Mutating a nanobody against small ribosomal subunit protein bS6

The target is small ribosomal subunit protein bS6 from the Terrabacteria group.

Target sequence: MRKYETVFIVNPDLDDEATEAVVEKILDTINNTKGEVVKADKWGTKKLAYEVQDYKAGYYTVVNFKGEAETVDELERVYRITDTILKFLILKDEE

Starting nanobody, numbered sequentially along the chain: EVQLQESGGGLVQAGGSLRLSCAASGRTSSIASVGWFRQAPGKEREFVAEITLIGGRTYYADSVKGRFTISRDNAKNTVYLQMNSLKPEDTAVYYCAAFTIRPLDFSYWGQGTQVTVSS

Structure prediction before any mutation:
């Protein structure tokens, strides 16, 4: 079981309910692949460093989780097919 | 702390090529991606390219697609920008930057390397 951190950036035009649904989908993906969500921090809408899909801003969420290679592979797959996610990053966390 | 050092800039004729390097040191495990940005005199800094370290996804500004390639050397904590078919409009100071989560976003920047493309 390894510790990871991920940030994903959601389309800023979604309302709060739709944004929450995207966040829940990501958390469920982690929990359903032998992972464990440790913390999810909703950082809100922030300006992007560069324009993505014609958006200049996005809704940032940072998640700390534990998982296995299966967890990261499936998370990355779900990220790639979720159209409302503009950009995402995953890193291994070292204490 | 993360330290970044660019190299490989210089003077080149239009149509030529350069390869920039960005070497990372310090707490490199905190880096989620590395990007290249550039700033021409009198203009705002603009995005050029980015590569994620897990997954290896690449992103490019429209103005450089097909001409520039970002890549990473797995063993050396070094990211490269291969710049082909250079144009006078590519003249700028090029900066590499590391995206971290704490602090969030592109929080660490190199000092920059000058690229000058003559006609």
């Amino acid at each position: 079981m390894r510790k990871y951190e991920t940030v994903f950036i959601v389309n800023p035009d979604l309302d709060d309910e739709a944004t929450e649904a995207v966040v829940e989908k990501i958390l469920d993906t982690i929990n359903n692949t032998k992972g464990e969500v440790v913390k999810a921090d909703k950082w809100g809408t922030k300006k992007l460093a560069y324009e993505v899909q014609d958006y200049k801003a996005g809704y940032y969420t940072v998640v700390n989780f534990k998982g296995e290679a299966e967890t990261v592979d499936e998370l990355e797959r779900v990220y790639r097919i979720t159209d409302t996610i503009l950009k995402f990053l995953i890193l291994k966390d070292e204490e | 702390e993360v330290q970044l050092q660019e190299s490989g800039g210089g003077l080149v004729q239009a149509g030529g090529s350069l390869r920039l390097s960005c070497a990372a040191s310090g707490r490199t495990s905190s880096i989620a991606s590395v990007g290249w940005f550039r700033q021409a005199p009198g203009k705002e800094r603009e995005f050029v390219a980015e590569i994620t370290l897990i997954g290896g996804r690449t992103y490019y500004a429209d103005s450089v697609k097909g001409r520039f390639t970002i890549s990473r050397d797995n063993a050396k904590n070094t990211v490269y920008l291969q710049m082909n078919s250079l144009k006078p409009e590519d003249t700028a100071v090029y900066y590499c930057a590391a995206f971290t989560i704490r602090p969030l976003d592109f929080s660490y920047w190199g000092q920059g390397t000058q690229v000058t493309v003559s006609s």

All structures and effects here come from a prediction model, and real binding may differ.

The first mutant combines I54G, Y59I and I101S, and computed binding goes down sharply. In the starting nanobody, Ile54 lies against target Ile90 and Leu91, while Ile101 covers target Glu5, Thr6, Val7, Val62 and Leu91. Glycine and serine remove much of that nonpolar surface, perhaps explaining why the mutant cannot be placed reliably.

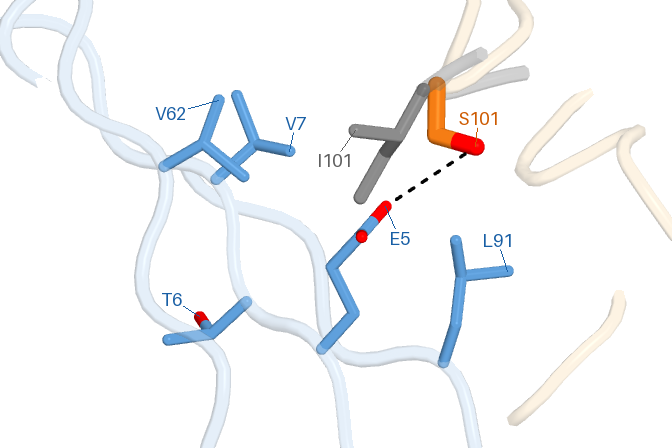
I101S beside target Glu5, Val7, Val62 and Leu91, with the old side chain gray, the new one orange and target residues blue. Dashes in these pictures mark polar contacts in a single prediction; a bond that most other predictions lack is treated as absent in the text.

With A32S, F99D and I101V, computed binding also falls far below the start. Binder Ser32 still meets target Leu89, but Asp99 only grazes it, whereas Phe99 covered both it and target Val7. Binder Val101 loses target Thr6 and Val62. A charge beside hydrophobic residues and a shorter side chain probably both cost something.

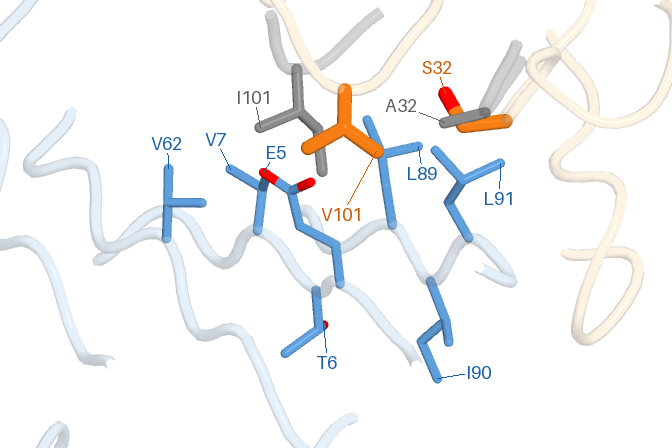
I101V and A32S with target Val7, Val62, Leu89 and Leu91.

A32T, E50D and I101G send computed binding steeply down, leaving no dependable complex. Binder Glu50 had hydrogen bonded to target Tyr50 and formed a salt bridge with target Lys87. Aspartate may be too short for that, and glycine cannot replace the packing of binder Ile101.

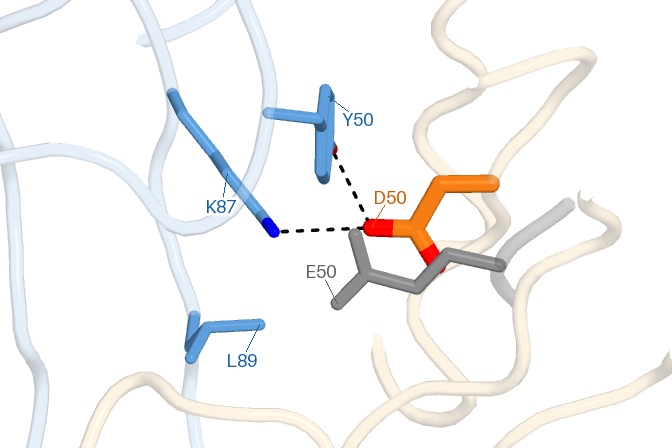
E50D near target Tyr50, Lys87 and Leu89.

Computed binding drops heavily for I101N, R102T and F106Q. These CDR3 mutations put polar groups in place of Ile101 and of Phe106, which rested on target Ala49. They also remove binder Arg102, the salt bridge partner of target Glu5 and Asp41. The new arrangement is too uncertain to interpret.

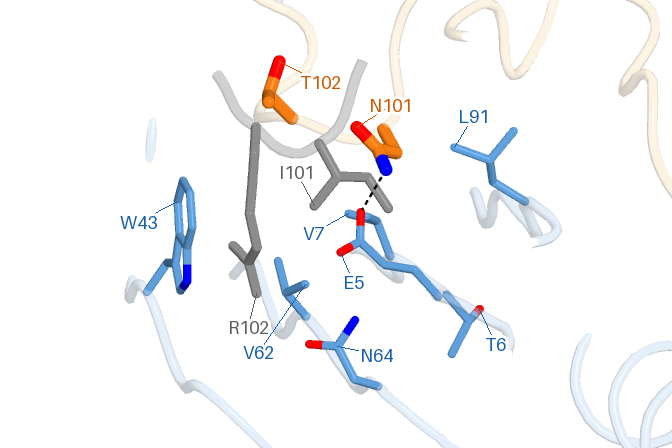
I101N and R102T with target Glu5, Val7, Val62 and Asn64.

Next come G55V, R57T and R102K, and computed binding goes down. Binder Val55 gains target Glu76 and Ile90, and binder Thr57 hydrogen bonds to target Arg80. However, binder Lys102 holds none of arginine's links to target Glu5, Asp41 and Asn64 here, which may outweigh those gains.

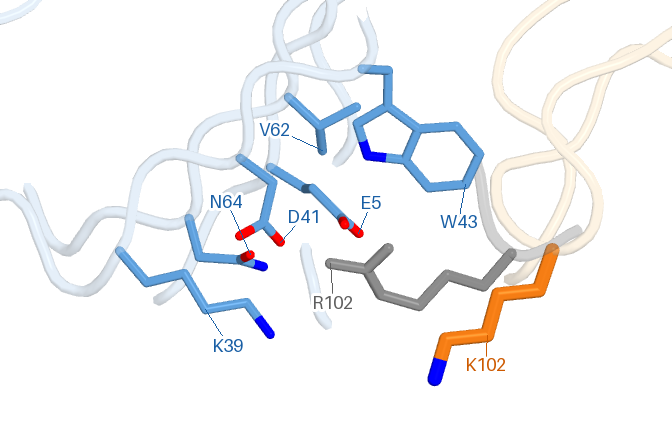
R102K near target Glu5, Lys39, Asp41 and Asn64.

A32S, E50L and R57K bring a large fall in computed binding, with no trustworthy placement. Leucine cannot make the polar bonds of binder Glu50 to target Tyr50 and Lys87, a plausible cause, though the other mutations may contribute.

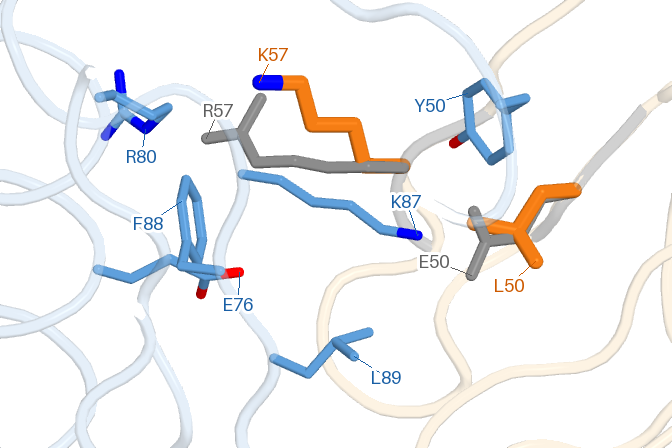
E50L and R57K, laid onto the earlier design's pose, with target Tyr50, Arg80 and Lys87.

Y59H, I101A and R102Q lower computed binding. Binder His59 settles against target Tyr50, but Ala101 retains only target Glu5, which binder Gln102 merely brushes. Lost hydrophobic coverage and charge pairing in CDR3 likely dominate. The start remains the best design so far.

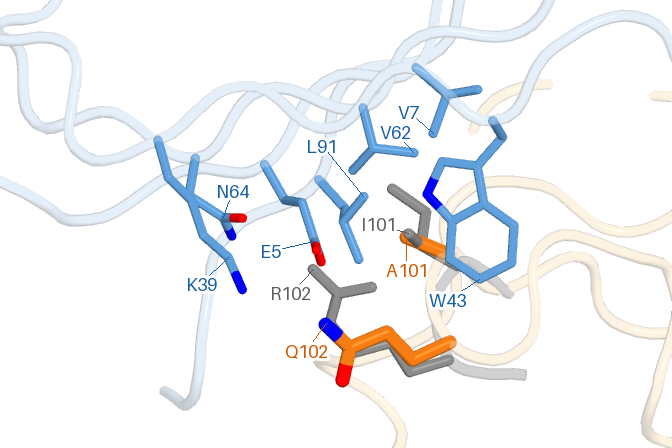
I101A and R102Q with target Glu5, Val7, Val62 and Asn64.

With I54L and R57V, computed binding goes up. Binder Leu54 keeps target Ile90 and trades Leu91 for Tyr4. Binder Arg57 sat near the target's positive Arg80, so valine probably relieves repulsion while still touching target Phe88. Binder Tyr59 also gains a hydrogen bond to the Phe88 backbone. Neither mutation is tested alone, and both carry forward into the best design so far.

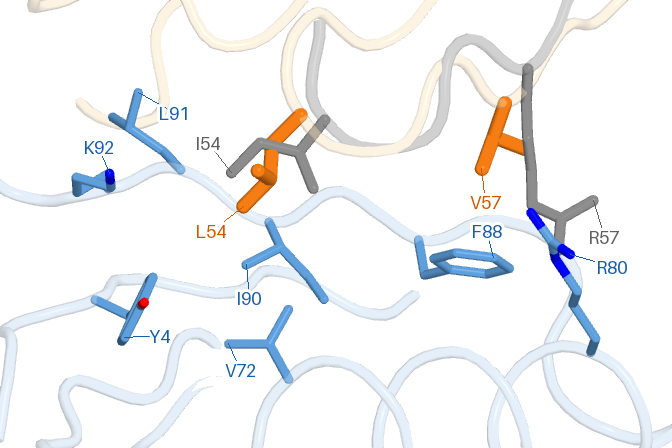
I54L and R57V with target Tyr4, Arg80, Phe88 and Ile90.

Adding S30R and Y59F takes computed binding far down. Binder Arg30 forms salt bridges with target Glu5 and Asp93, but binder Phe59, lacking a hydroxyl, loses the bond to the target's Phe88 backbone. Binder Phe99 and Leu104 also shed some packing. The added charge pairs apparently fail to compensate.

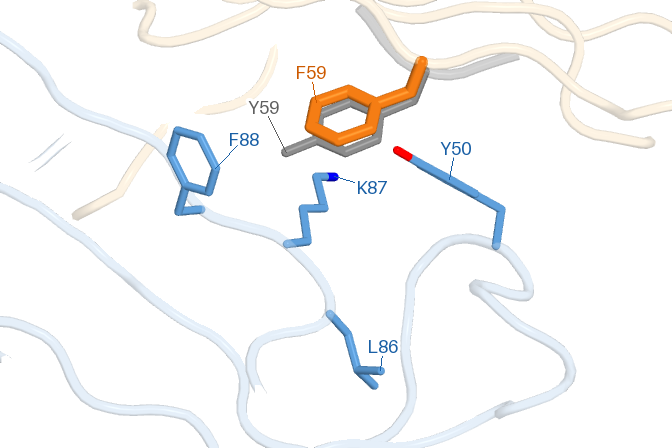
Y59F beside target Tyr50, Lys87 and Phe88.

R102K, P103R and F106Y raise computed binding. Binder Lys102 keeps the salt bridge to target Glu5 and now packs against it too, while binder Arg103, like the proline, has no lasting partner. Binder Tyr106 stays on target Ala49 and adds a hydrogen bond to target Lys87. That bond may help, but the credit cannot be divided. All three mutations join the best design so far.

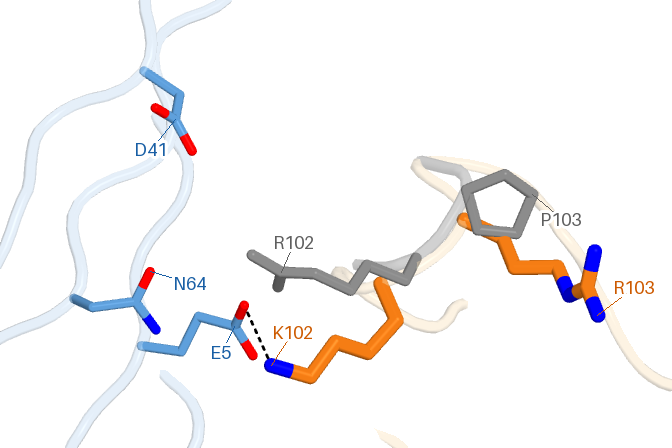
R102K and P103R with target Glu5, Asp41 and Asn64.

V34M, T52I and G55V leave computed binding about level, and are not kept. Binder Met34 has no stable target contact, Ile52 adds target Phe88 alongside Leu89, and Val55 meets target Glu76. Meanwhile binder Lys102 lets go of target Glu5, possibly cancelling the extra packing.

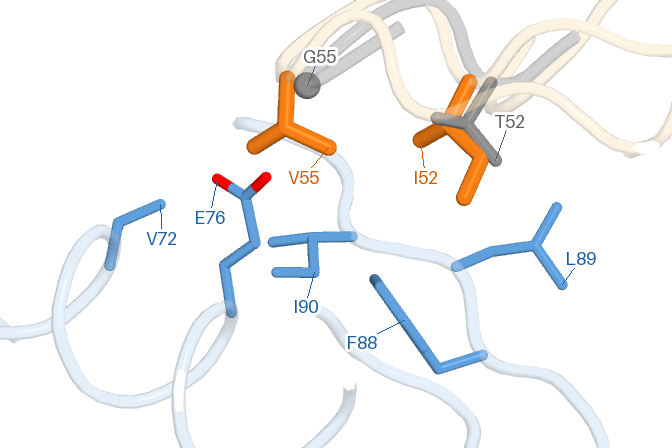
T52I and G55V with target Glu76, Phe88 and Leu89.

For G55V with D105E, computed binding is essentially unchanged. Binder Val55 reaches target Glu76 and Ile90, where glycine made little contact, and neither acid at binder position 105 engages the target steadily. Filling this space seems to offer little, and neither mutation carries forward.

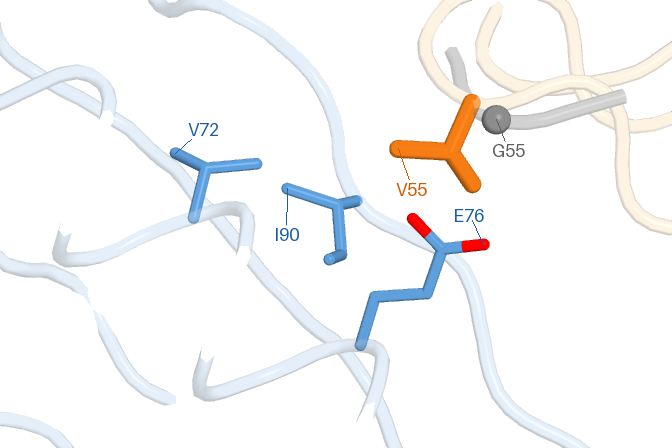
G55V near target Val72, Glu76 and Ile90.

Y59K, K102D and L104F make computed binding plunge, and no convincing complex emerges. Binder Asp102 would face the like charge of target Glu5, and Lys59 gives up the tyrosine ring and hydroxyl. Phenylalanine may also fit poorly where binder Leu104 nestled among target Val7, Trp43, Lys46, Tyr60 and Val62.

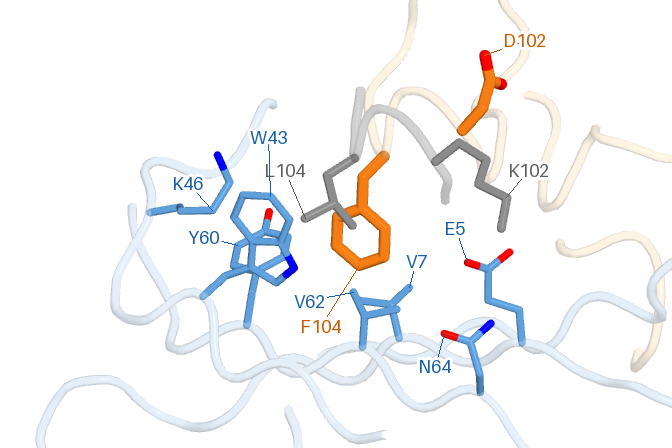
L104F and K102D, laid onto the earlier design's pose, with target Glu5, Trp43 and Tyr60.

After F99M, I101L and L104I, computed binding is much lower. Binder Met99 keeps target Leu89, but Leu101 exchanges target Thr6 and Val62 for Leu91, and Ile104 loses target Lys46 and Val62. The salt bridge from binder Lys102 disappears too. Leucine and isoleucine differ only in branching, suggesting that shape matters here as well as hydrophobicity.

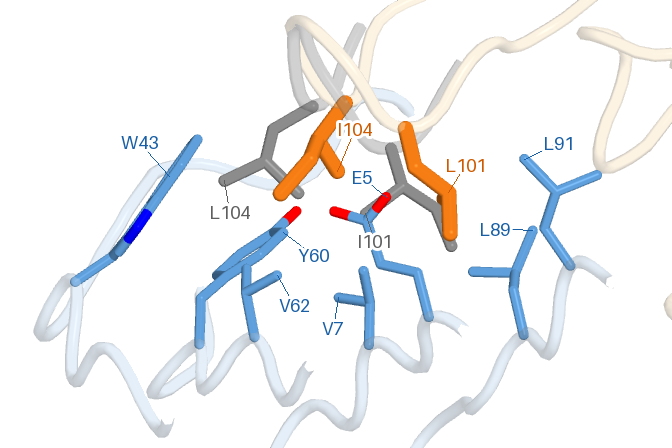
I101L and L104I with target Val7, Trp43, Tyr60 and Val62.

E50M with G55Y cuts computed binding severely and leaves the nanobody's position unresolved. Methionine lacks the carboxylate that binder Glu50 offered target Tyr50 and Lys87, while tyrosine might crowd the area around target Glu76.

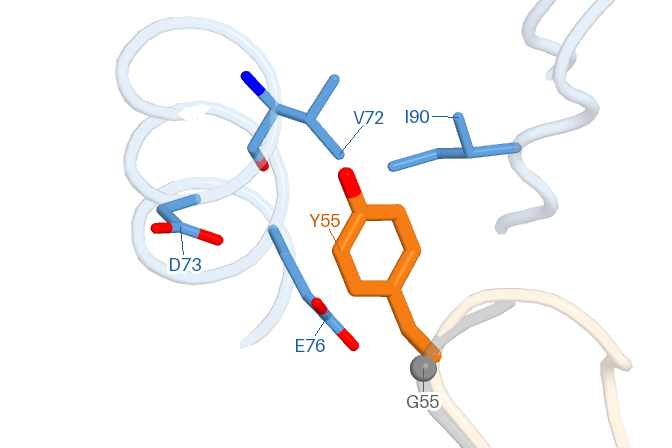
G55Y, laid onto the earlier design's pose, with target Val72, Glu76 and Ile90.

Computed binding goes down with L104W and Y106V. Binder Trp104 gains a backbone hydrogen bond with target Tyr60 but loses target Val7 and Val62, perhaps being too bulky to sit as leucine did. Binder Val106 hardly reaches target Ala49 and loses the bond to target Lys87.

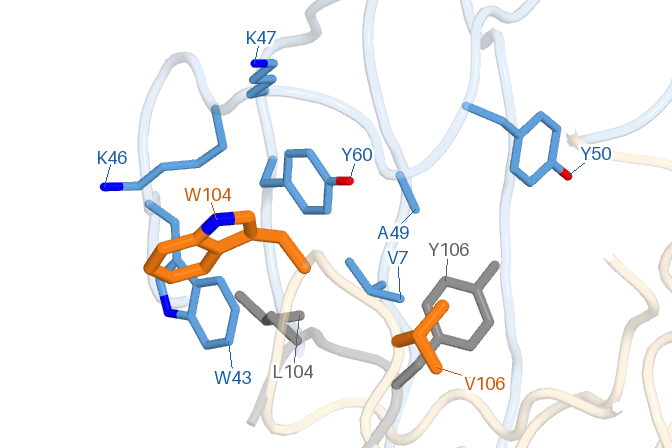
L104W and Y106V with target Trp43, Lys46, Ala49 and Tyr60.

S29G, A32T and V57I push computed binding a long way down. Binder Thr32 adds target Leu91 and binder Ile57 adds target Arg80, but Gly29 loses serine's contact with target Glu94, and binder Lys102 leaves target Glu5. These contacts do not readily explain so large a drop.

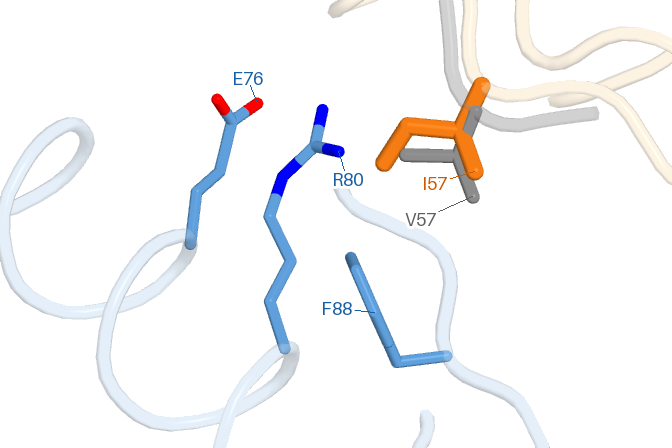
V57I beside target Glu76, Arg80 and Phe88.

The best design overall carries I54L, R57V, R102K, P103R and F106Y, and its computed binding is far above the start.

Final sequence: EVQLQESGGGLVQAGGSLRLSCAASGRTSSIASVGWFRQAPGKEREFVAEITLLGGVTYYADSVKGRFTISRDNAKNTVYLQMNSLKPEDTAVYYCAAFTIKRLDYSYWGQGTQVTVSS

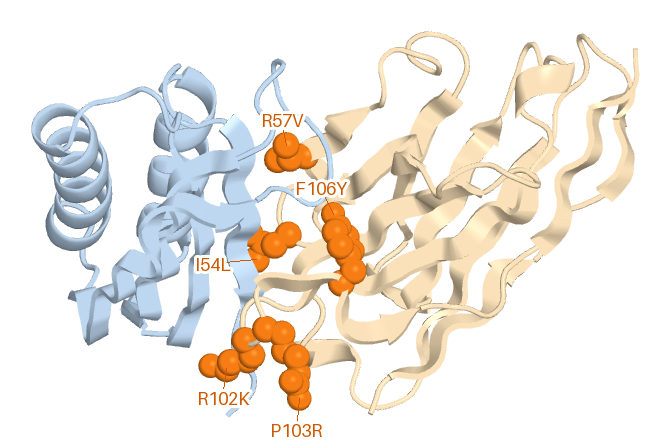
The whole final complex, with the target pale blue, the binder pale orange and side chains that differ from the start as orange spheres.

The predictions favor closely fitted hydrophobic side chains on the target's strands: binder Ile101 over target Val7 and Val62, Leu104 against target Trp43 and Tyr60, and Phe99 on target Leu89. In CDR2, they favor Leu54 on target Ile90 together with a small, neutral Val57 on target Phe88.

Around that packing, they favor specific polar partners: binder Glu50 for target Tyr50 and Lys87, tyrosines at binder positions 59 and 106 for the target's Phe88 backbone and Lys87 respectively, and a positive residue at binder position 102 for target Glu5.

They argue against shrinking or reshaping binder Ile101 and Leu104, replacing binder Glu50, or putting acids at binder positions 99 or 102. Every mutant changes several residues, so these preferences for individual positions remain inferences.